# Redesigning a minibinder against a DUF6957 protein

The target is a DUF6957 domain-containing protein from Alteromonadales.

Target sequence: MKTTPTAHLNNLVSAFNHEGDLFDAGCDECDIDLYKSKSRKLFPYKSICVVKSWMWWDFEVTEEQSSLLKQNGQHASLIKADNVIDDETGRFRSGDWVRSSPLVSFTENCIFETQNTVYLLVGKGSRKTVSLDTAIAFV

Starting minibinder: MSDEELIEMYYRMFRRHLEPDAKELKRKTGKNLIVRVEKEKNGFRLYVYLEDGTILAIIEFPKGRPNAQ

Predicted structure:
């Protein structure tokens, strides 16, 4: 396969400029307290970060990379959220955007668990596949 | 973090990420890749172009710093 001179740029454009598909997930704003309570019961040792304007990124991985993720209880997905509503730890300031670590579990159609943080997805979002190089570019 | 510090941080991140593309473009066209980051009202804008003025991409991204967890 012939490599293009702008492969990394094309991947960035695809990730940031292209709309994902509507993804029927996320909770209503009026249910935030309910799902925060559920998240606390499910994951008492993890902080909760409430986000909106979010996109679910699936990323393509090799068989070896998939095996490493699985060994850690992880899947090849993450949340990119453009608006942090509330972060218990204060690590994320209001108005910051966030890229989560890989998915550990997704429950109640809005509770996105990662290794250290539970992301509560508020409002409608979208979903798309992005390249691995783009998914990790902000580390 | 100030807007100037964020612009510099974004510039370094994108420049590093795009360096393979920049090297290949230089080899094939003889032209340097230029990356610029500008603040706008609701976020930042990344311009990627060749030194002859050819615009390759414009990418908009949110206000504030990117955070990883």
């Amino acid at each position: 396969m012939k490599t293009t001179p702008t492969a990394h740029l094309n991947n960035l454009v695809s990730a940031f400029n292209h709309e994902g598909d509507l993804f029927d997930a996320g909770c209503d704003e009026c249910d935030i307290d309910l799902y925060k309570s559920k998240s606390r019961k499910l994951f008492p040792y993890k902080s909760i970060c409430v986000v909106k304007s979010w996109m679910w990124w699936d990323f393509e991985v090799t068989e070896e990379q998939s095996s490493l993720l699985k060994q850690n209880g992880q899947h090849a997905s993450l949340i990119k959220a453009d608006n942090v509503i509330d972060d218990e730890t204060g690590r994320f300031r209001s108005g910051d955007w966030v890229r989560s670590s890989p998915l550990v579990s997704f429950t109640e159609n809005c509770i996105f668990e990662t290794q250290n943080t539970v992301y509560l997805l508020v409002g409608k979002g979208s979903r798309k596949t992005v390249s691995l190089d783009t998914a990790i570019a902000f580390v | 973090m100030s807007d100037e510090e964020l612009i510099e941080m974004y510039y370094r991140m994108f420049r590093r990420h795009l360096e393979p593309d920049a090297k290949e473009l230089k080899r094939k066209t003889g032209k340097n890749l230029i990356v610029r980051v500008e603040k706008e009202k609701n976020g930042f804008r990344l311009y990627v172009y060749l030194e002859d003025g050819t615009i390759l991409a414009i990418i908009e991204f949110p206000k504030g710093r990117p955070n990883a967890q």

The structures and binding effects described here, however plausible, are all predictions rather than measurements.

## The binder's first helix

The first mutant carries H17F, and its predicted affinity is lower. In the parent sequence, H17 sits on the binder's first helix, nestled against the target's H8, L12, D133 and A137, with a hydrogen bond to D133. Phenylalanine keeps those neighbors and adds T134, but cannot make the bond. This partly polar site may be a poor match for a larger, purely hydrophobic ring.

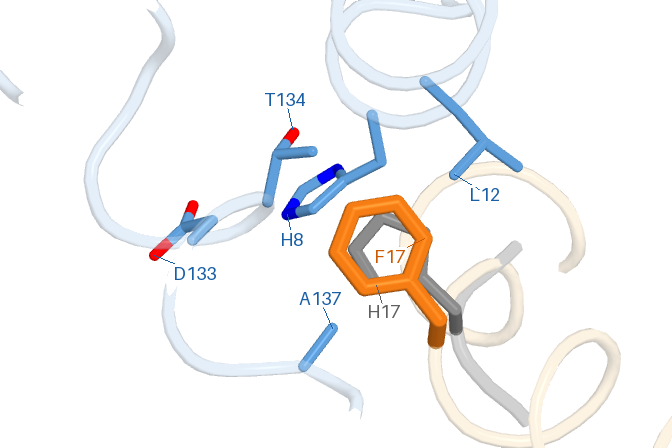
H17F near the target's H8, L12, D133, T134 and A137, with the old side chain in gray, the new one in orange and target residues in blue. The close-ups each come from a single predicted structure, whose polar contacts are dashed; a bond that most other predictions lack is treated as absent in the text.

With L25Q, predicted affinity is about the same. The binder's L25 rests against the target's P5 and T6, while glutamine only grazes T3 and T4, so leucine's contact seems dispensable. The binder's H17 also trades its hydrogen bond to the target's D133 for one to H8, a hint that the D133 bond is replaceable. The parent sequence stays.

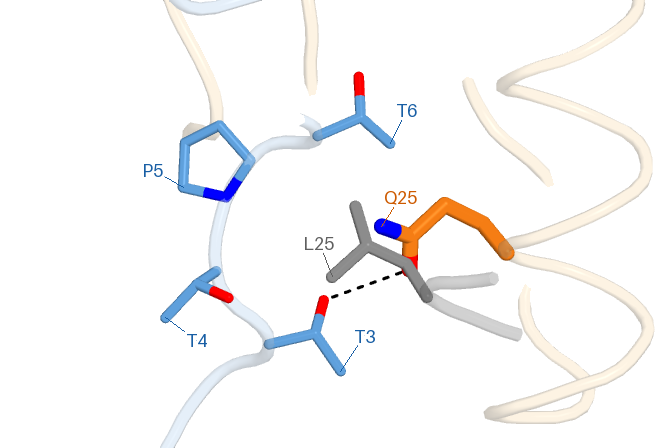
L25Q beside the target's T3, T4, P5 and T6.

H17R brings a large predicted loss. Arginine might seem a natural partner for the target's D133, but the model cannot place this mutant reliably, leaving no contacts to interpret. A long, charged side chain may fit badly where the compact histidine lay against the target's L12 and A137.

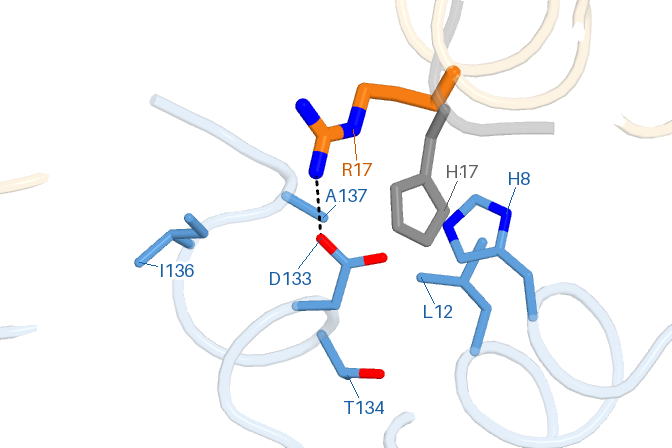
H17R with the target's H8, L12, D133 and A137.

The Y10F mutant is far less likely to bind, by the model. The binder's Y10, earlier on the same helix, hydrogen-bonds to the target's W97. The swap removes only the hydroxyl, yet no dependable complex emerges. That suggests the polar tip matters and an aromatic ring alone is not enough.

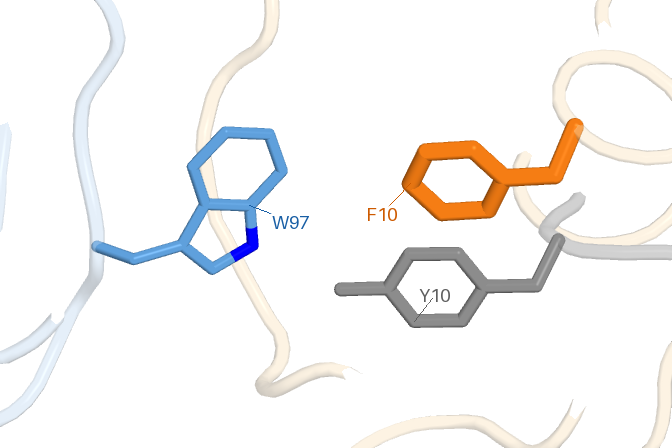
Y10F and the target's W97.

H17Y is predicted to bind worse than the parent sequence. Tyrosine keeps histidine's neighbors and hydrogen-bonds to the target's T134 in place of D133, while the binder's G64 gains a backbone bond to the target's W97. Since restoring a polar group does not rescue a large ring, size may be the common problem: phenylalanine, arginine and tyrosine are all bigger than histidine.

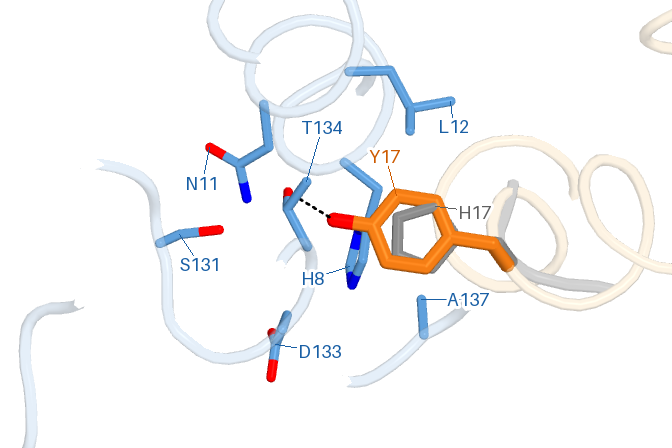
H17Y among the target's H8, L12, D133, T134 and A137.

Predicted affinity falls sharply with D21S. The binder's D21 lies against the target's P5, T6 and H8, hydrogen-bonding to H8 and to the backbone from A7 to L9. This is the start of a target helix, where exposed backbone NH groups and the helix dipole favor a negative charge. Serine is shorter and neutral, which may be why the model finds no convincing placement.

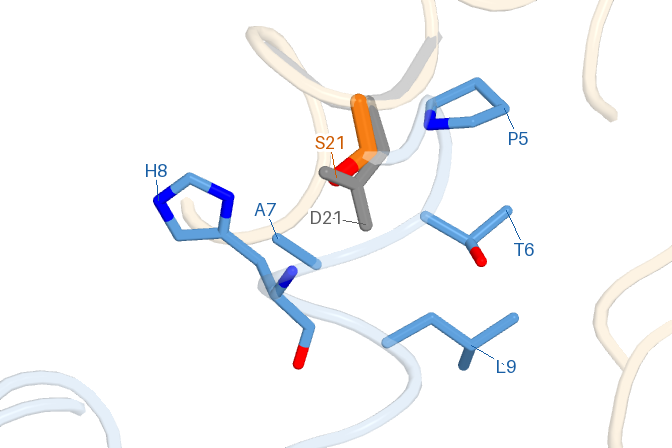
D21S laid onto the earlier design's pose, with the target's P5 through L9.

## The loop facing the target's D96

R65V also produces a large predicted loss. From a loop of the binder, R65 forms a salt bridge with the target's D96 and a hydrogen bond to the backbone of R91. Valine's short, branched hydrocarbon side chain can do neither, and it restricts the backbone too. The complex is too uncertain to show which matters more.

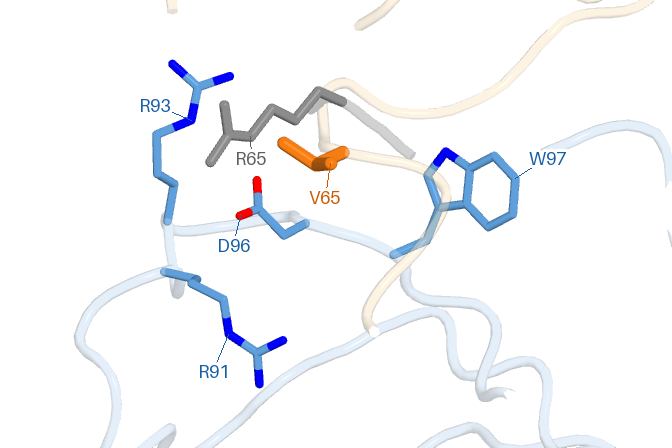
R65V near the target's R91, R93, D96 and W97.

R65H is likewise predicted to bind far worse, again without a trustworthy pose. Histidine can make hydrogen bonds, but it is shorter than arginine and mostly uncharged at neutral pH. Polarity alone seems insufficient next to the target's D96, which points to a need for reach, positive charge or both.

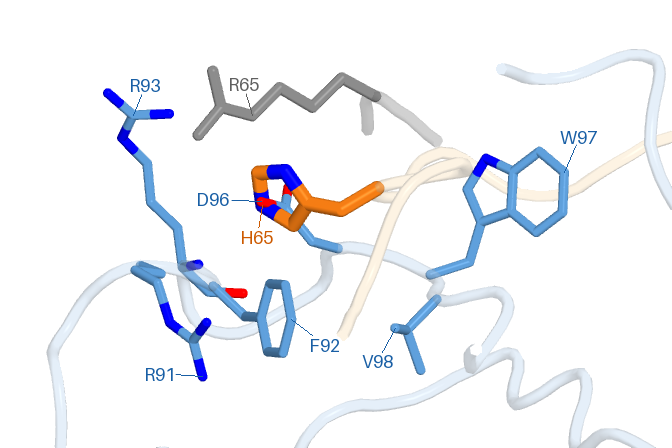
R65H laid onto the earlier design's pose, with the target's R91, R93, D96 and W97.

## Along the helical face

K28A leaves predicted affinity essentially unchanged. The binder's K28 lies at the rim of the interface, just brushing the target's T3, and alanine does the same. The lysine appears to contribute little. The bond from the binder's H17 to the target's D133 disappears here too, at no evident cost, and the swap is not kept.

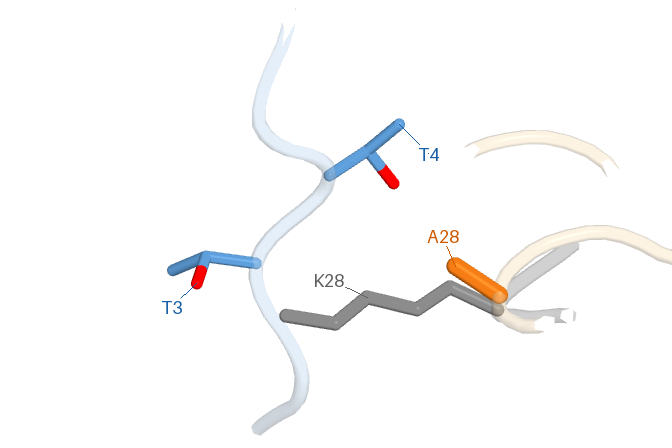
K28A beside the target's T3 and T4.

For M13I there is no clear predicted gain or loss. Methionine and isoleucine both lean on the target's F138 from the binder's first helix, so this spot seems to accept hydrophobic side chains of different shapes. The binder's Q69 loses its backbone bonds to the target's S101 without an apparent penalty. M13 stays.

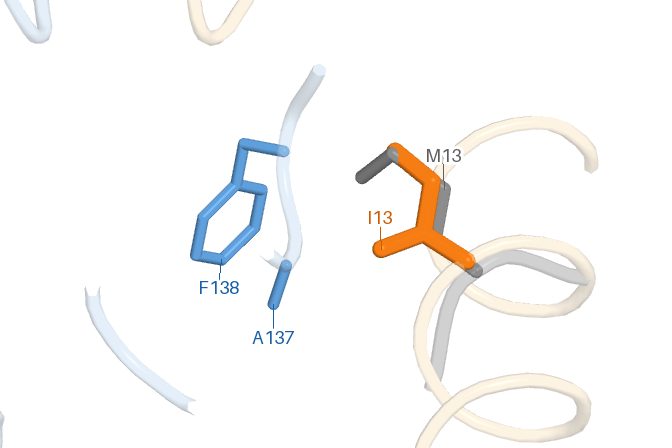
M13I with the target's A137 and F138.

With D21E, predicted affinity rises sharply. Glutamate keeps the negative charge and extends it by one methylene. It still touches the target's P5 and H8, but gives up aspartate's hydrogen bonds. Elsewhere, the binder's H17 moves off the target's L12, hydrogen-bonds to H8 and meets F138, while the binder's E60 gains a backbone bond to the target's N17.

The longer side chain may let the binder settle into a better overall fit. Taken with D21S, this suggests that an acidic group with enough reach counts for more than aspartate's particular bonds. D21E becomes part of the parent sequence.

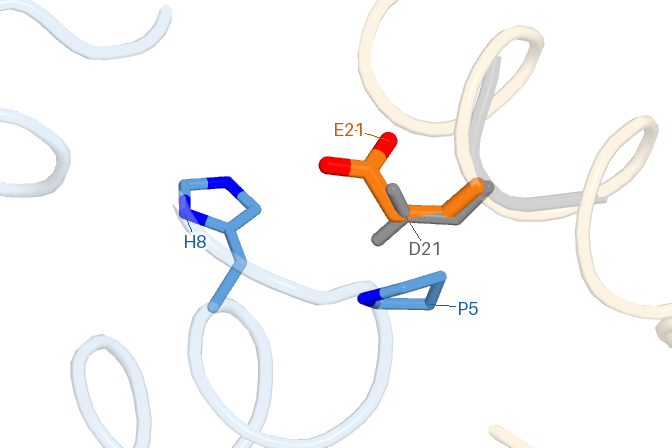
D21E with the target's P5 and H8, the old binder laid onto the new pose.

## The third strand and the loop beyond it

P62A is far less likely to bind than the new parent sequence, by the model. The binder's P62, in the loop after the third strand, sits against the target's D82 and W97. Proline rings pair well with aromatic faces and also stiffen loops. Alanine offers less surface and more flexibility, and either could explain why the model cannot settle on a complex.

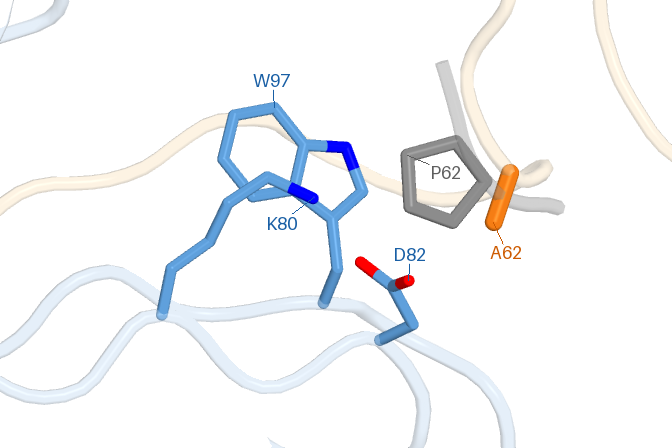
P62A near the target's K80, D82 and W97.

Predicted affinity falls with I58L. This position on the binder's third strand hydrogen-bonds to the target's N17 through its backbone, and leucine preserves that bond, so the contacts do not explain the loss. One possibility is that isoleucine, whose branching suits strands, better supports the binder's own fold.

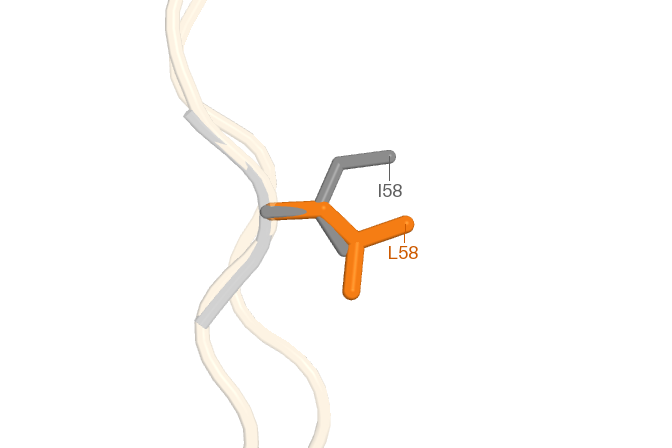
I58L on the binder's third strand, with no target residue close enough to be drawn.

## Around the target's L9 and F92

L18N is predicted to bind worse. The binder's L18 touches the target's L9, as do V48, L56 and A57 from the binder's strands. Asparagine leaves that hydrophobic cluster and hydrogen-bonds to the target's H8, while the binder's H17 loses its own bond to H8. The binder's F14 picks up contact with L9, but A57 loses it. The new polar contact apparently does not make up for the leucine.

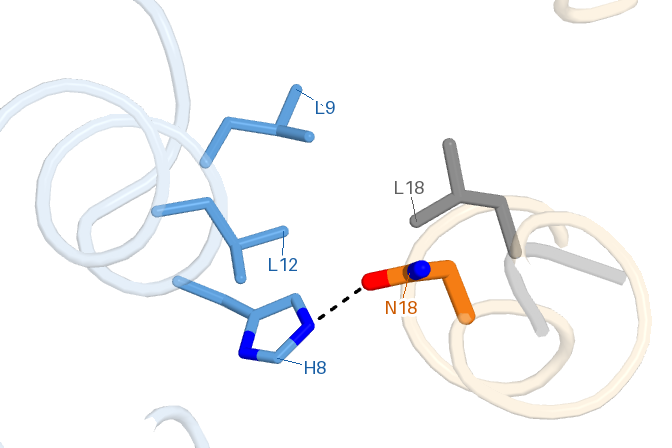
L18N with the target's H8, L9 and L12.

The predicted loss from N67W is large. In the parent sequence, N67 on the binder's fourth strand touches the target's F92 and V98, pairs backbone to backbone with W97 and R99, and makes a further hydrogen bond to the W97 backbone. Tryptophan retains only the F92 contact and the R99 pairing. Its bulk probably keeps the two strands from lying closely together.

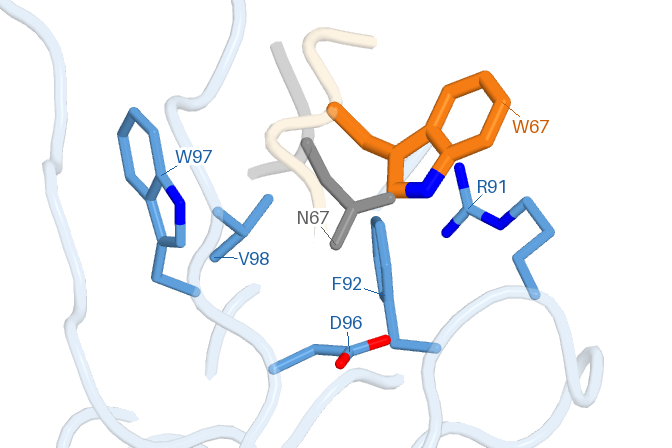
N67W among the target's F92, D96, W97 and V98.

## Near the target's R93 and W97

M1N gives a predicted gain. The binder's first residue only skims the target's R93, whether it is methionine or asparagine. Elsewhere, the binder's Q69 gains contact with the target's R99, and the binder's E21 loses contact with the target's H8. These shifts offer no clear explanation, though a polar residue may suit an exposed chain end. M1N joins D21E in the parent sequence.

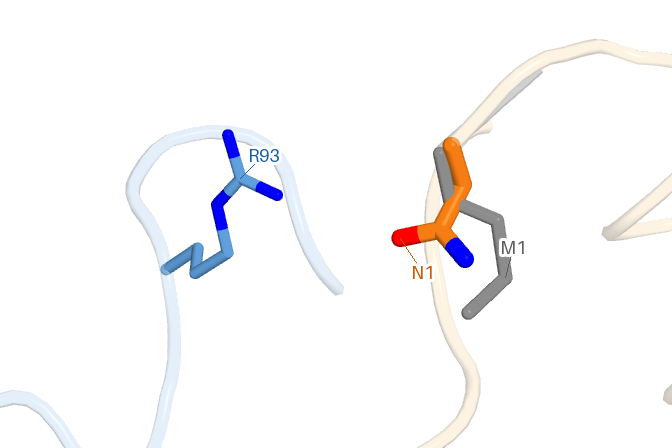
M1N and the target's R93.

With P62R, predicted affinity is far lower. Arginine could in principle pair with the target's D82, but this mutant has no reliable modelled complex. Both a small replacement and a long, charged one have now fared badly, suggesting that proline's rigidity or its fit against the target's W97 is what counts.

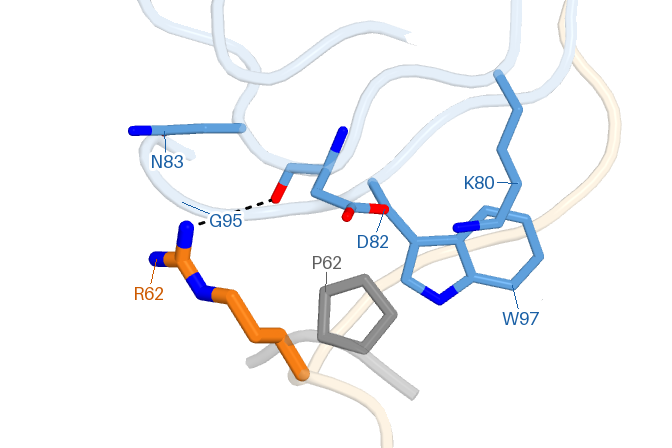
P62R near the target's K80, D82, G95 and W97.

R65K is predicted to bind about as well as the parent sequence and is not carried forward. By now, the binder's R65 lies against the target's D96 and uses its backbone to hydrogen-bond with D96 and W97, without the starting design's salt bridge. Lysine reproduces all of this. A long, flexible, positive side chain seems to be enough, although valine and histidine were tested only on the starting design.

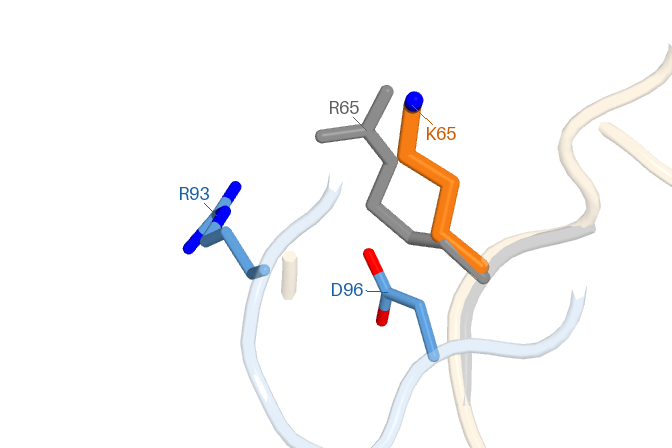
R65K with the target's R93 and D96.

## What this target wants from a binder

The best design is M1N + D21E. Its predicted affinity is far higher than that of the starting minibinder, and its interface is modelled with confidence.

Final sequence: NSDEELIEMYYRMFRRHLEPEAKELKRKTGKNLIVRVEKEKNGFRLYVYLEDGTILAIIEFPKGRPNAQ

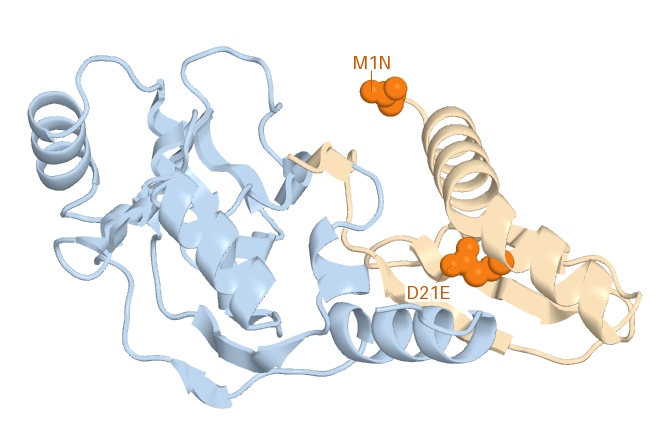
The final complex, with the target in pale blue, the binder in pale orange and the side chains that differ from the start as orange spheres.

Along the target's helix around H8, the predictions favor glutamate at binder position 21, near the target's P5, over aspartate and especially over serine. They favor a compact histidine at 17, between the target's H8, A137 and F138, and leucine at 18 against the target's L9. The binder's I59 and F61 cover the target's F16, though neither was varied. At 58, isoleucine is preferred to leucine.

Around the target's W97, the predictions favor a binder with tyrosine's hydroxyl at 10, proline at 62, arginine or lysine at 65, and a small polar asparagine at 67 that leaves room for strand pairing. There is more freedom at the edges: binder position 13 accepts another hydrophobic residue, 25 and 28 tolerate the swaps tried, and position 1 does better with asparagine than methionine.

The predictions argue against extra bulk at binder positions 17 and 67, a polar residue at 18, a short, neutral one at 21 or 65, and giving up the hydroxyl at 10 or the proline at 62. Placing arginine near a target aspartate is no shortcut either, as it brings large predicted losses at both 17 and 62.